Target, a profilin from Neoheterodontei: MSWDDHVKSLMKGPGMQMAGIFGMDGNPWAKSAGFNPSVPEVARLVRLVQGGDPGGEGITLCGIKYMYRSPADDGLLTVLSLGGEEKYVCNVCQSTKGVVLGVSLASSAGASREYMDKYKNYLKGIGY
Starting binder, a minibinder of 63 residues: MPLTPADREEIREIAREIRRVMGEPDADEAEVESVAEVFIQLGPGRAALEDARRVLAMYRRAQ

Backbone model:
Amino acid sequence: MSWDDHVKSLMKGPGMQMAGIFGMDGNPWAKSAGFNPSVPEVARLVRLVQGGDPGGEGITLCGIKYMYRSPADDGLLTVLSLGGEEKYVCNVCQSTKGVVLGVSLASSAGASREYMDKYKNYLKGIGY
Amino acid sequence: MPLTPADREEIREIAREIRRVMGEPDADEAEVESVAEVFIQLGPGRAALEDARRVLAMYRRAQ
Repeated sequence: MSWDDHVKSLMKGPGMQMAGIFGMDGNPWAKSAGFNPSVPEVARLVRLVQGGDPGGEGITLCGIKYMYRSPADDGLLTVLSLGGEEKYVCNVCQSTKGVVLGVSLASSAGASREYMDKYKNYLKGIGY
Repeated sequence: MPLTPADREEIREIAREIRRVMGEPDADEAEVESVAEVFIQLGPGRAALEDARRVLAMYRRAQ
């Protein structure tokens, strides 16, 4: 499967609005249309999913402010949007060679986290 | 352990305080409930309350 095929599969997740797969440096390998987080935004999430301290610095994704929800555990971090009419969660999954981001409706937070965790484990199983 | 009504109210109050610490002291109840509901969904049970307490403590230290 191509990276674009993996993103299409991610977009089938519960409440999934945007998704992407990135290198550990934050550079995109593939992403859904319109999902354009900056390299620094993704690189910060990479550090956080690896166990980095959130500190006092804000978390943004595509310019939208998020709060840190839980410590990274087994390469999975969830952050929650704070602004706008619609509320999102972003699940950040560290695979062997990169990170997977899925932005879903906050109403689907539990189901989307399970979907992303399964996808992370799938990618690890095929060497990524 | 399931969340009690008191536990859920504490999570709601924690959500409100997190919003206040992050510079949103006048967040409306819908915004507070959105944060609280995410904690509850990602629990389970009392783990949701423990996680909410931990996150609030983290943000307070970051001030």

Profilin is a small protein best known for binding actin. The site we look at is made of strands, loops and a piece of helix. Met67, Leu80, Leu82, Val89 and Ala109 give it greasy ground; Lys65, Arg69, Lys87 and Arg113 give it positive charge; and the loop from Pro54 to Gly58 is rich in glycine. The binder lays three helices against it. Everything here is computed, structures and binding effects alike, and nothing has been measured. Each variant is compared with the reference, meaning the best design so far, and the starting binder is the first reference.

## Variant 1: positions 41 and 51

The mutations are aspartate in place of Gln41, on helix 2, and proline in place of Asp51, on helix 3. Gln41 hydrogen-bonds to the target's backbone at Ser107, Ala109 and Gly110, while Asp51 forms a salt bridge with the target's Arg69.

Carrying both, the binder is probably no different from the reference, which stays. Asp41 now only grazes the target's Arg69, and Pro51 its Pro71. The binder's Glu31 gains a hydrogen bond to the backbone of the target's Gly83, which may offset some of the loss.

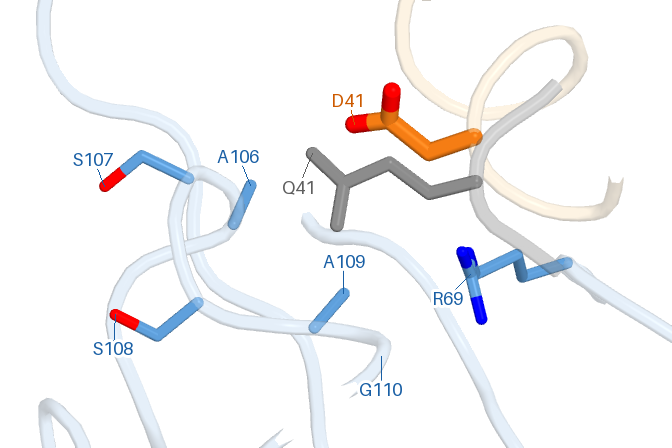
Aspartate (orange) in place of the binder's Gln41 (gray), with the target's Arg69 and Ala106 to Gly110 in blue. Here and below, any dashes link polar atoms that lie close in one sampled model; the text counts only contacts that most of the models share.

## Variant 2: positions 39 and 55

Here we have proline in place of Phe39, on helix 2, and leucine in place of Val55, on helix 3. Phe39 lies against the target's Met67 and Arg69; Val55 also rests on Arg69.

Compared with the reference, the pair is predicted to reduce affinity for the target, so the reference stands. The model settles on no reliable pose, and new contacts can't be read. Proline generally disrupts the middle of a helix, which may be part of the trouble, but the two mutations aren't separated.

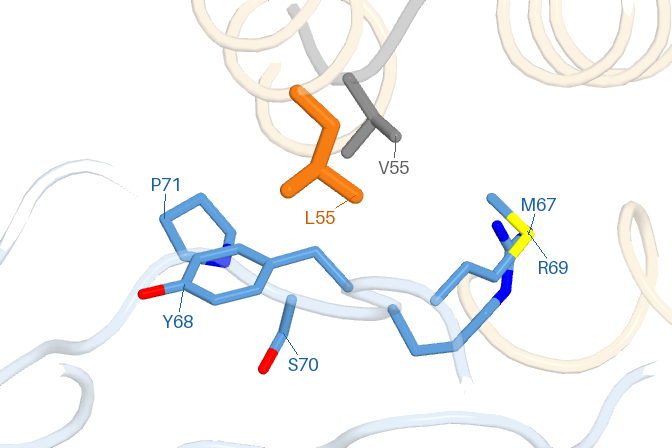
Leucine in place of the binder's Val55, near the target's Met67, Tyr68 and Arg69.

## Variant 3: positions 42 and 62

Next, tryptophan in place of Leu42, on helix 2, and glutamine in place of Ala62, on helix 3. Leu42 sits among the target's Arg69, Thr78, Ala109 and Arg113, and its own backbone hydrogen-bonds to Arg113. Ala62 just brushes the target's Gly55 and Gly56.

With these two mutations, the predicted affinity of the binder for the target falls, and the reference is unchanged. Again there is no dependable pose. Both new side chains are larger than the old ones, so crowding is a fair guess.

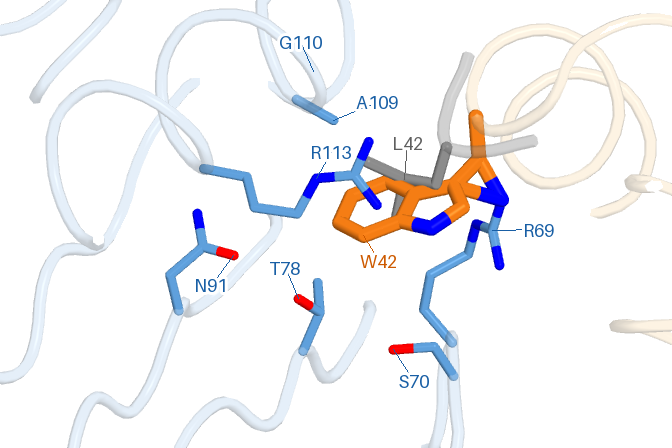
Tryptophan in place of the binder's Leu42, with the target's Arg69, Thr78, Ala109 and Arg113.

## Variant 4: position 24

A single mutation: tyrosine in place of Glu24, in the loop after helix 1. Glu24 has no steady contact with the target.

Carrying Tyr24, the binder is probably a much stronger one than the reference, and it becomes the new reference. Tyr24 now packs against the target's Lys65, Leu82 and Gly83, while the binder's Met22 gives up its contact with Met67. The likely reason is that a large aromatic ring covers surface that glutamate leaves bare.

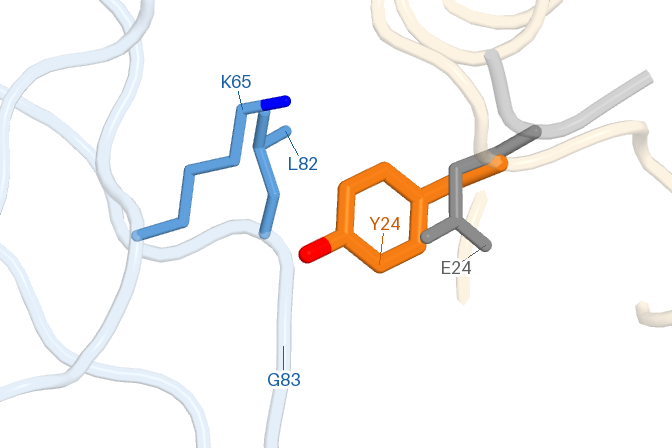
Tyrosine in place of the binder's Glu24, beside the target's Lys65, Leu82 and Gly83.

## Variant 5: position 19

Now leucine in place of Arg19, on helix 1. Arg19 hydrogen-bonds to the backbone of the target's Leu82, although it also sits near Lys87, a like charge.

Leucine at 19, compared with the reference, is predicted to reduce affinity for the target by a large margin; the reference holds. Leu19 only skims the target's Leu82, and the binder's Tyr24 loses its packing on Lys65. A nonpolar side chain can't replace the hydrogen bond, which probably matters more than relief from the like charge.

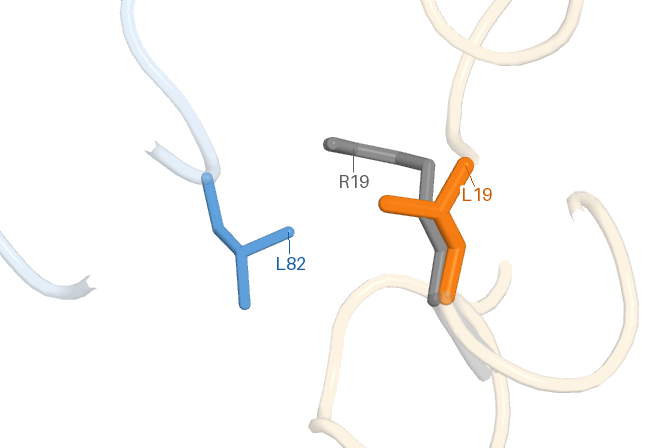
Leucine in place of the binder's Arg19, at the target's Leu82.

## Variant 6: position 43

Aspartate in place of Gly43, in the loop between helices 2 and 3. Gly43 makes only light contact with the target's Arg69 and Arg113.

With Asp43, the predicted affinity of the binder for the target falls steeply, and we keep the reference. Yet the model shows a new salt bridge between Asp43 and the target's Arg69. The contacts don't explain this result.

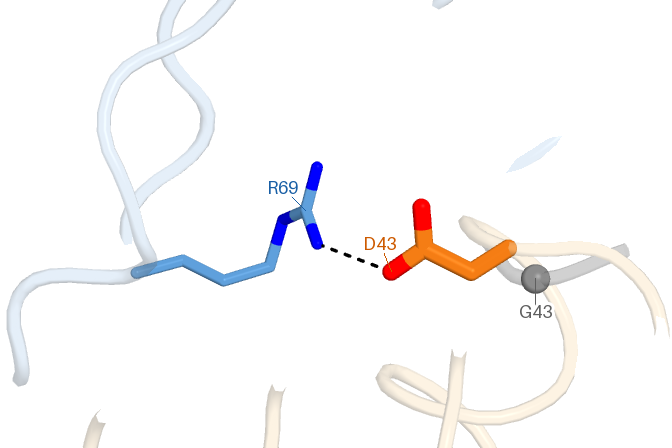
Aspartate in place of the binder's Gly43, facing the target's Arg69.

## Variant 7: positions 38 and 51

The pair is tyrosine in place of Val38, on helix 2, and glutamate in place of Asp51, on helix 3. Val38 nestles against the target's Leu80, Val89 and Ala109; Asp51 has its salt bridge with Arg69.

Carrying both, the binder is probably far weaker than the reference, which remains in place. No trustworthy pose emerges. Tyrosine is much bulkier than valine and may not fit that greasy patch, though Glu51 could share the blame.

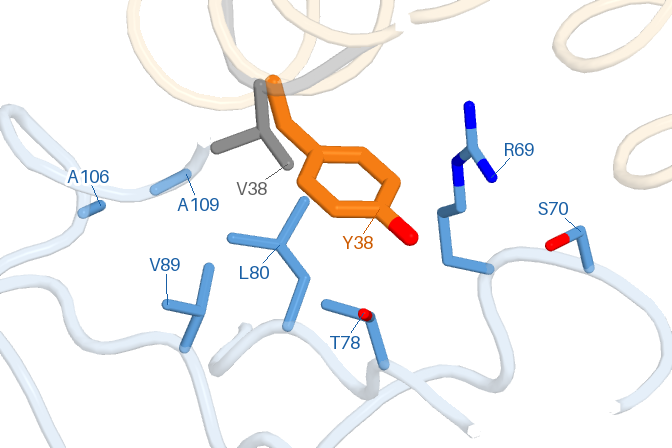
Tyrosine in place of the binder's Val38, laid onto the earlier design's pose, near the target's Leu80, Val89 and Ala109.

## Variant 8: position 41

We return to Gln41, this time alone, with threonine in its place. The glutamine still hydrogen-bonds to the target's backbone at Ser107, Ala109 and Gly110.

Threonine at 41, compared with the reference, is predicted to reduce affinity for the target severely, so nothing is carried forward. The pose is too uncertain to read. Threonine is shorter and may not reach, but that can't be the whole story: aspartate is shorter too, and it came out level in variant 1, alongside Pro51.

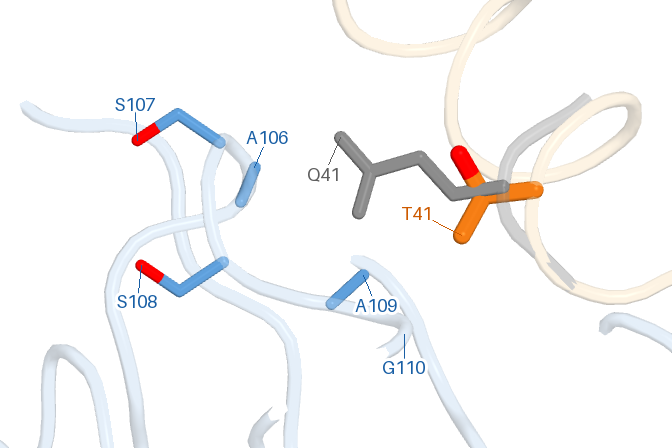
Threonine in place of the binder's Gln41, by the target's Ser107, Ala109 and Gly110.

## Variant 9: positions 43 and 58

Aspartate in place of Gly43 comes back, joined by arginine in place of Met58, on helix 3. Gly43 barely meets the target; Met58 packs on the target's Pro54 and Tyr68.

With the two together, the predicted affinity of the binder for the target rises, and this is the new reference. Asp43 again pairs with the target's Arg69. Arg58 hydrogen-bonds to the backbone of Tyr68 and Arg69, and the binder's Asp51 gains a hydrogen bond to Ser70. Since Asp43 alone did badly, Arg58 appears to make the difference, perhaps through its new polar contacts.

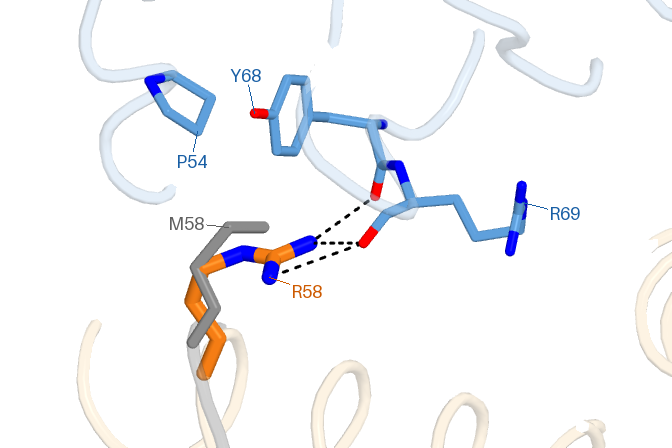
Arginine in place of the binder's Met58, with the target's Pro54, Tyr68 and Arg69.

## Variant 10: positions 39 and 59

Tryptophan in place of Phe39, on helix 2, and phenylalanine in place of Tyr59, on helix 3. Phe39 covers the target's Met67 and Arg69. Tyr59 touches Gly56 and Met67 and hydrogen-bonds to the backbone of Tyr68.

Carrying this pair, the binder is probably a far weaker one than the reference, which we keep. The whole pose shifts. Trp39 retains its neighbors, but Phe59 moves onto the target's Pro54, Gly55 and Tyr68. Without a hydroxyl, Phe59 can't keep the old hydrogen bond, a plausible part of the loss.

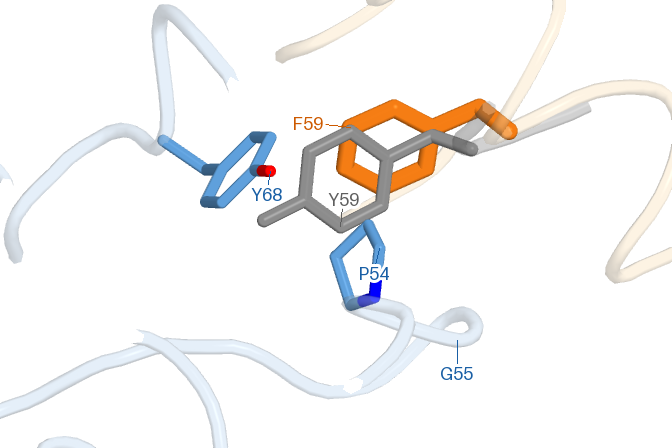
Phenylalanine in place of the binder's Tyr59, the old binder laid onto the new pose, with the target's Pro54, Gly55 and Tyr68.

## Variant 11: positions 19 and 24

Leucine in place of Arg19 returns, now with phenylalanine in place of Tyr24. Arg19 bonds to the backbone of the target's Leu82; Tyr24 packs on Lys65, Leu82 and Gly83.

The pair, compared with the reference, is predicted to reduce affinity for the target, and the reference stays. Phe24 keeps all the tyrosine's neighbors, and Leu19 packs on Leu82. The lost Arg19 hydrogen bond is the likelier culprit, as in variant 5, but Phe24 is never tested alone.

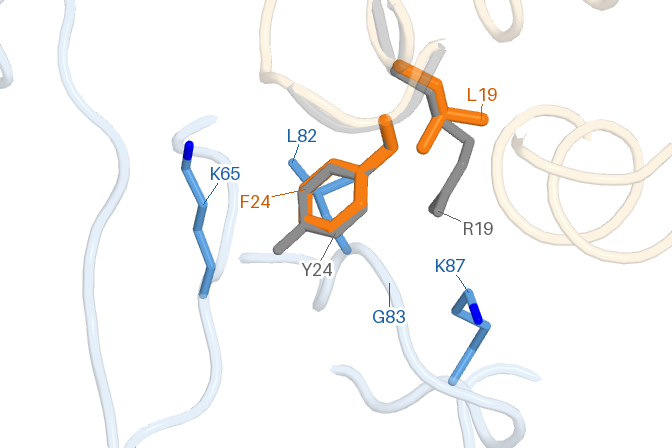
Leucine in place of the binder's Arg19 and phenylalanine in place of its Tyr24, near the target's Lys65, Leu82, Gly83 and Lys87.

## Variant 12: positions 24 and 55

Leucine in place of Tyr24, and tyrosine in place of Val55. Tyr24 has the same packing as before; Val55 rests on the target's Arg69.

With both changed, the predicted affinity of the binder for the target drops sharply, and the reference is untouched. No pose can be trusted. Leucine lacks the aromatic ring and Tyr55 is far bulkier than valine; either could hurt.

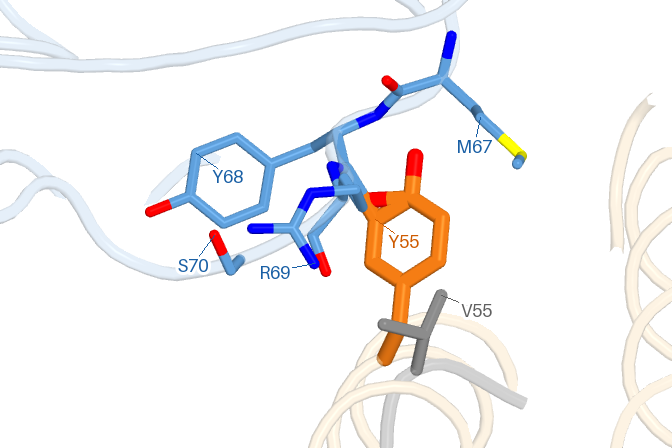
Tyrosine in place of the binder's Val55, around the target's Met67, Tyr68 and Arg69.

## Variant 13: position 58

Glutamine in place of Arg58, on its own. Arg58 packs on the target's Tyr68 and hydrogen-bonds to the backbone of Tyr68 and Arg69.

Carrying Gln58, the binder is probably much weaker than the reference, which survives. Gln58 bonds instead to the backbone of the target's Gly55, and the binder's Asp51 loses its hydrogen bond to Ser70. Glutamine is shorter and uncharged, so it likely can't do arginine's job here.

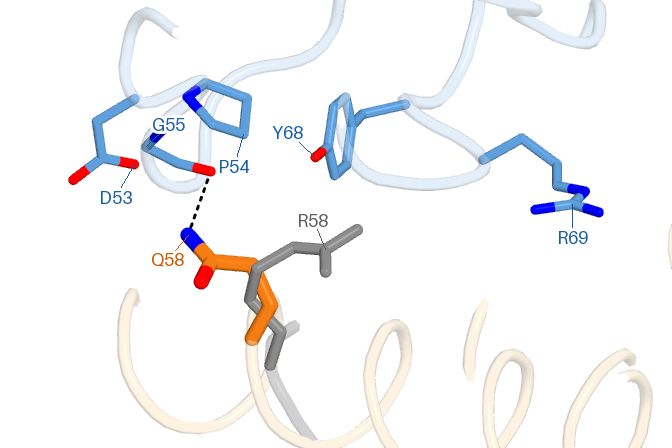
Glutamine in place of the binder's Arg58, with the target's Gly55, Tyr68 and Arg69.

## Variant 14: positions 41 and 59

Lysine in place of Gln41, and isoleucine in place of Tyr59. Both old side chains hydrogen-bond to the target's backbone, Gln41 around Ala109 and Tyr59 at Tyr68.

This pair, compared with the reference, is predicted to reduce affinity for the target greatly; the reference stands. The model finds no firm pose. Isoleucine can't hydrogen-bond through its side chain, which may contribute.

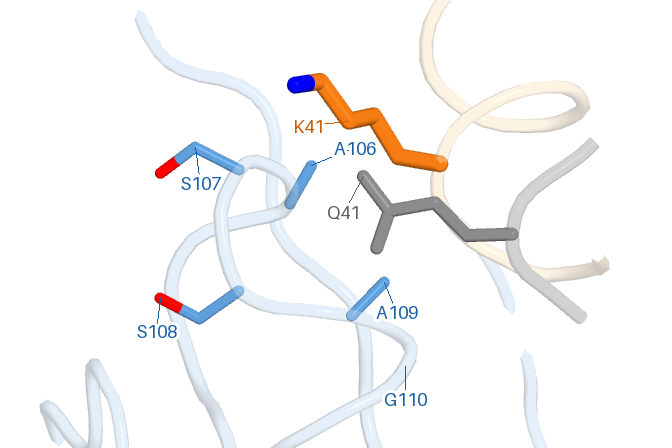
Lysine in place of the binder's Gln41, near the target's Ser107, Ala109 and Gly110.

## Variant 15: positions 24 and 58

Arginine in place of Tyr24, and phenylalanine in place of Arg58. Tyr24 packs on the target's Lys65, Leu82 and Gly83; Arg58 holds the backbone at Tyr68 and Arg69.

With these mutations, the predicted affinity of the binder for the target falls a long way, and the reference remains. The pose is unreliable. Arg24 would bring positive charge toward Lys65, a possible source of repulsion.

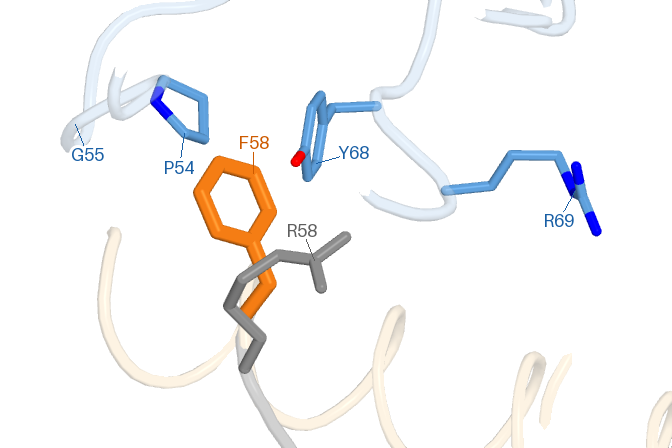
Phenylalanine in place of the binder's Arg58, by the target's Pro54, Tyr68 and Arg69.

## Variant 16: positions 47 and 51

Glutamate in place of Ala47, and threonine in place of Asp51, both on helix 3. Ala47 has no steady contact with the target. Asp51 has a salt bridge with Arg69 and a hydrogen bond to Ser70.

Carrying both, the binder is probably stronger than the reference and replaces it. Glu47 still meets nothing steadily, Thr51 keeps only packing on Arg69, and the binder's Val55 gains Met67. Contacts alone don't explain the gain, though Asp43 still pairs with Arg69, which may make Asp51's charge dispensable.

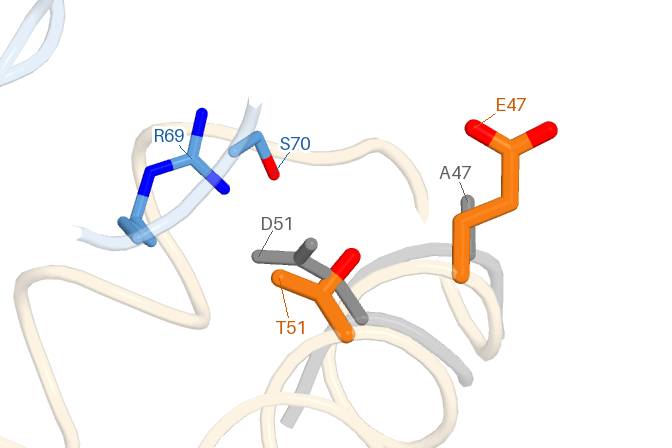
Threonine in place of the binder's Asp51 and glutamate in place of its Ala47, near the target's Arg69 and Ser70.

## What this target wants from a binder

Variant 16 is the overall best, predicted to bind far more strongly than the starting design.

Final binder: MPLTPADREEIREIAREIRRVMGYPDADEAEVESVAEVFIQLDPGREALETARRVLARYRRAQ

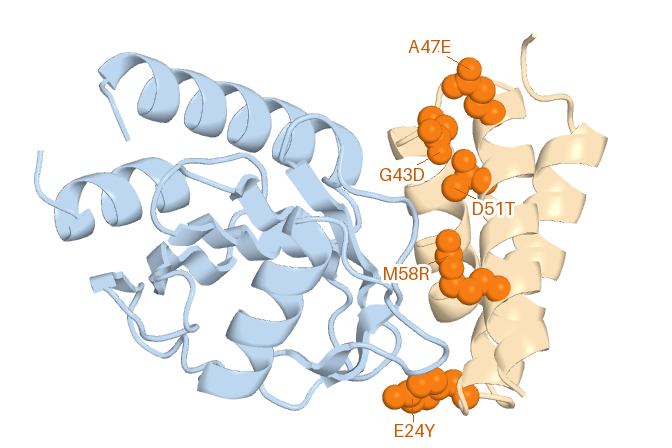
The whole final complex, target in pale blue and binder in pale orange, with the side chains that differ from the start as orange spheres.

The predictions favor an aromatic side chain at position 24, over the target's Lys65, Leu82 and Gly83. Tyrosine is the proven choice within the model; leucine and arginine fail there, though only in pairs. They favor side chains that hydrogen-bond to exposed backbone: Arg19 at Leu82 and Gln41 around Ala109, each supported by a single mutation that fails badly, and probably Tyr59 at Tyr68.

Near Arg69, Asp43 is favored only together with Arg58, and glutamine is no substitute for that arginine. Position 51 looks more flexible, since threonine and proline are both tolerated in their pairs.

On the greasy middle, Val38, Phe39, Leu42 and Val55 are best left alone. Every replacement there comes in a losing pair, so the advice is cautious: avoid extra bulk at 38, 42 and 55, and avoid proline at 39.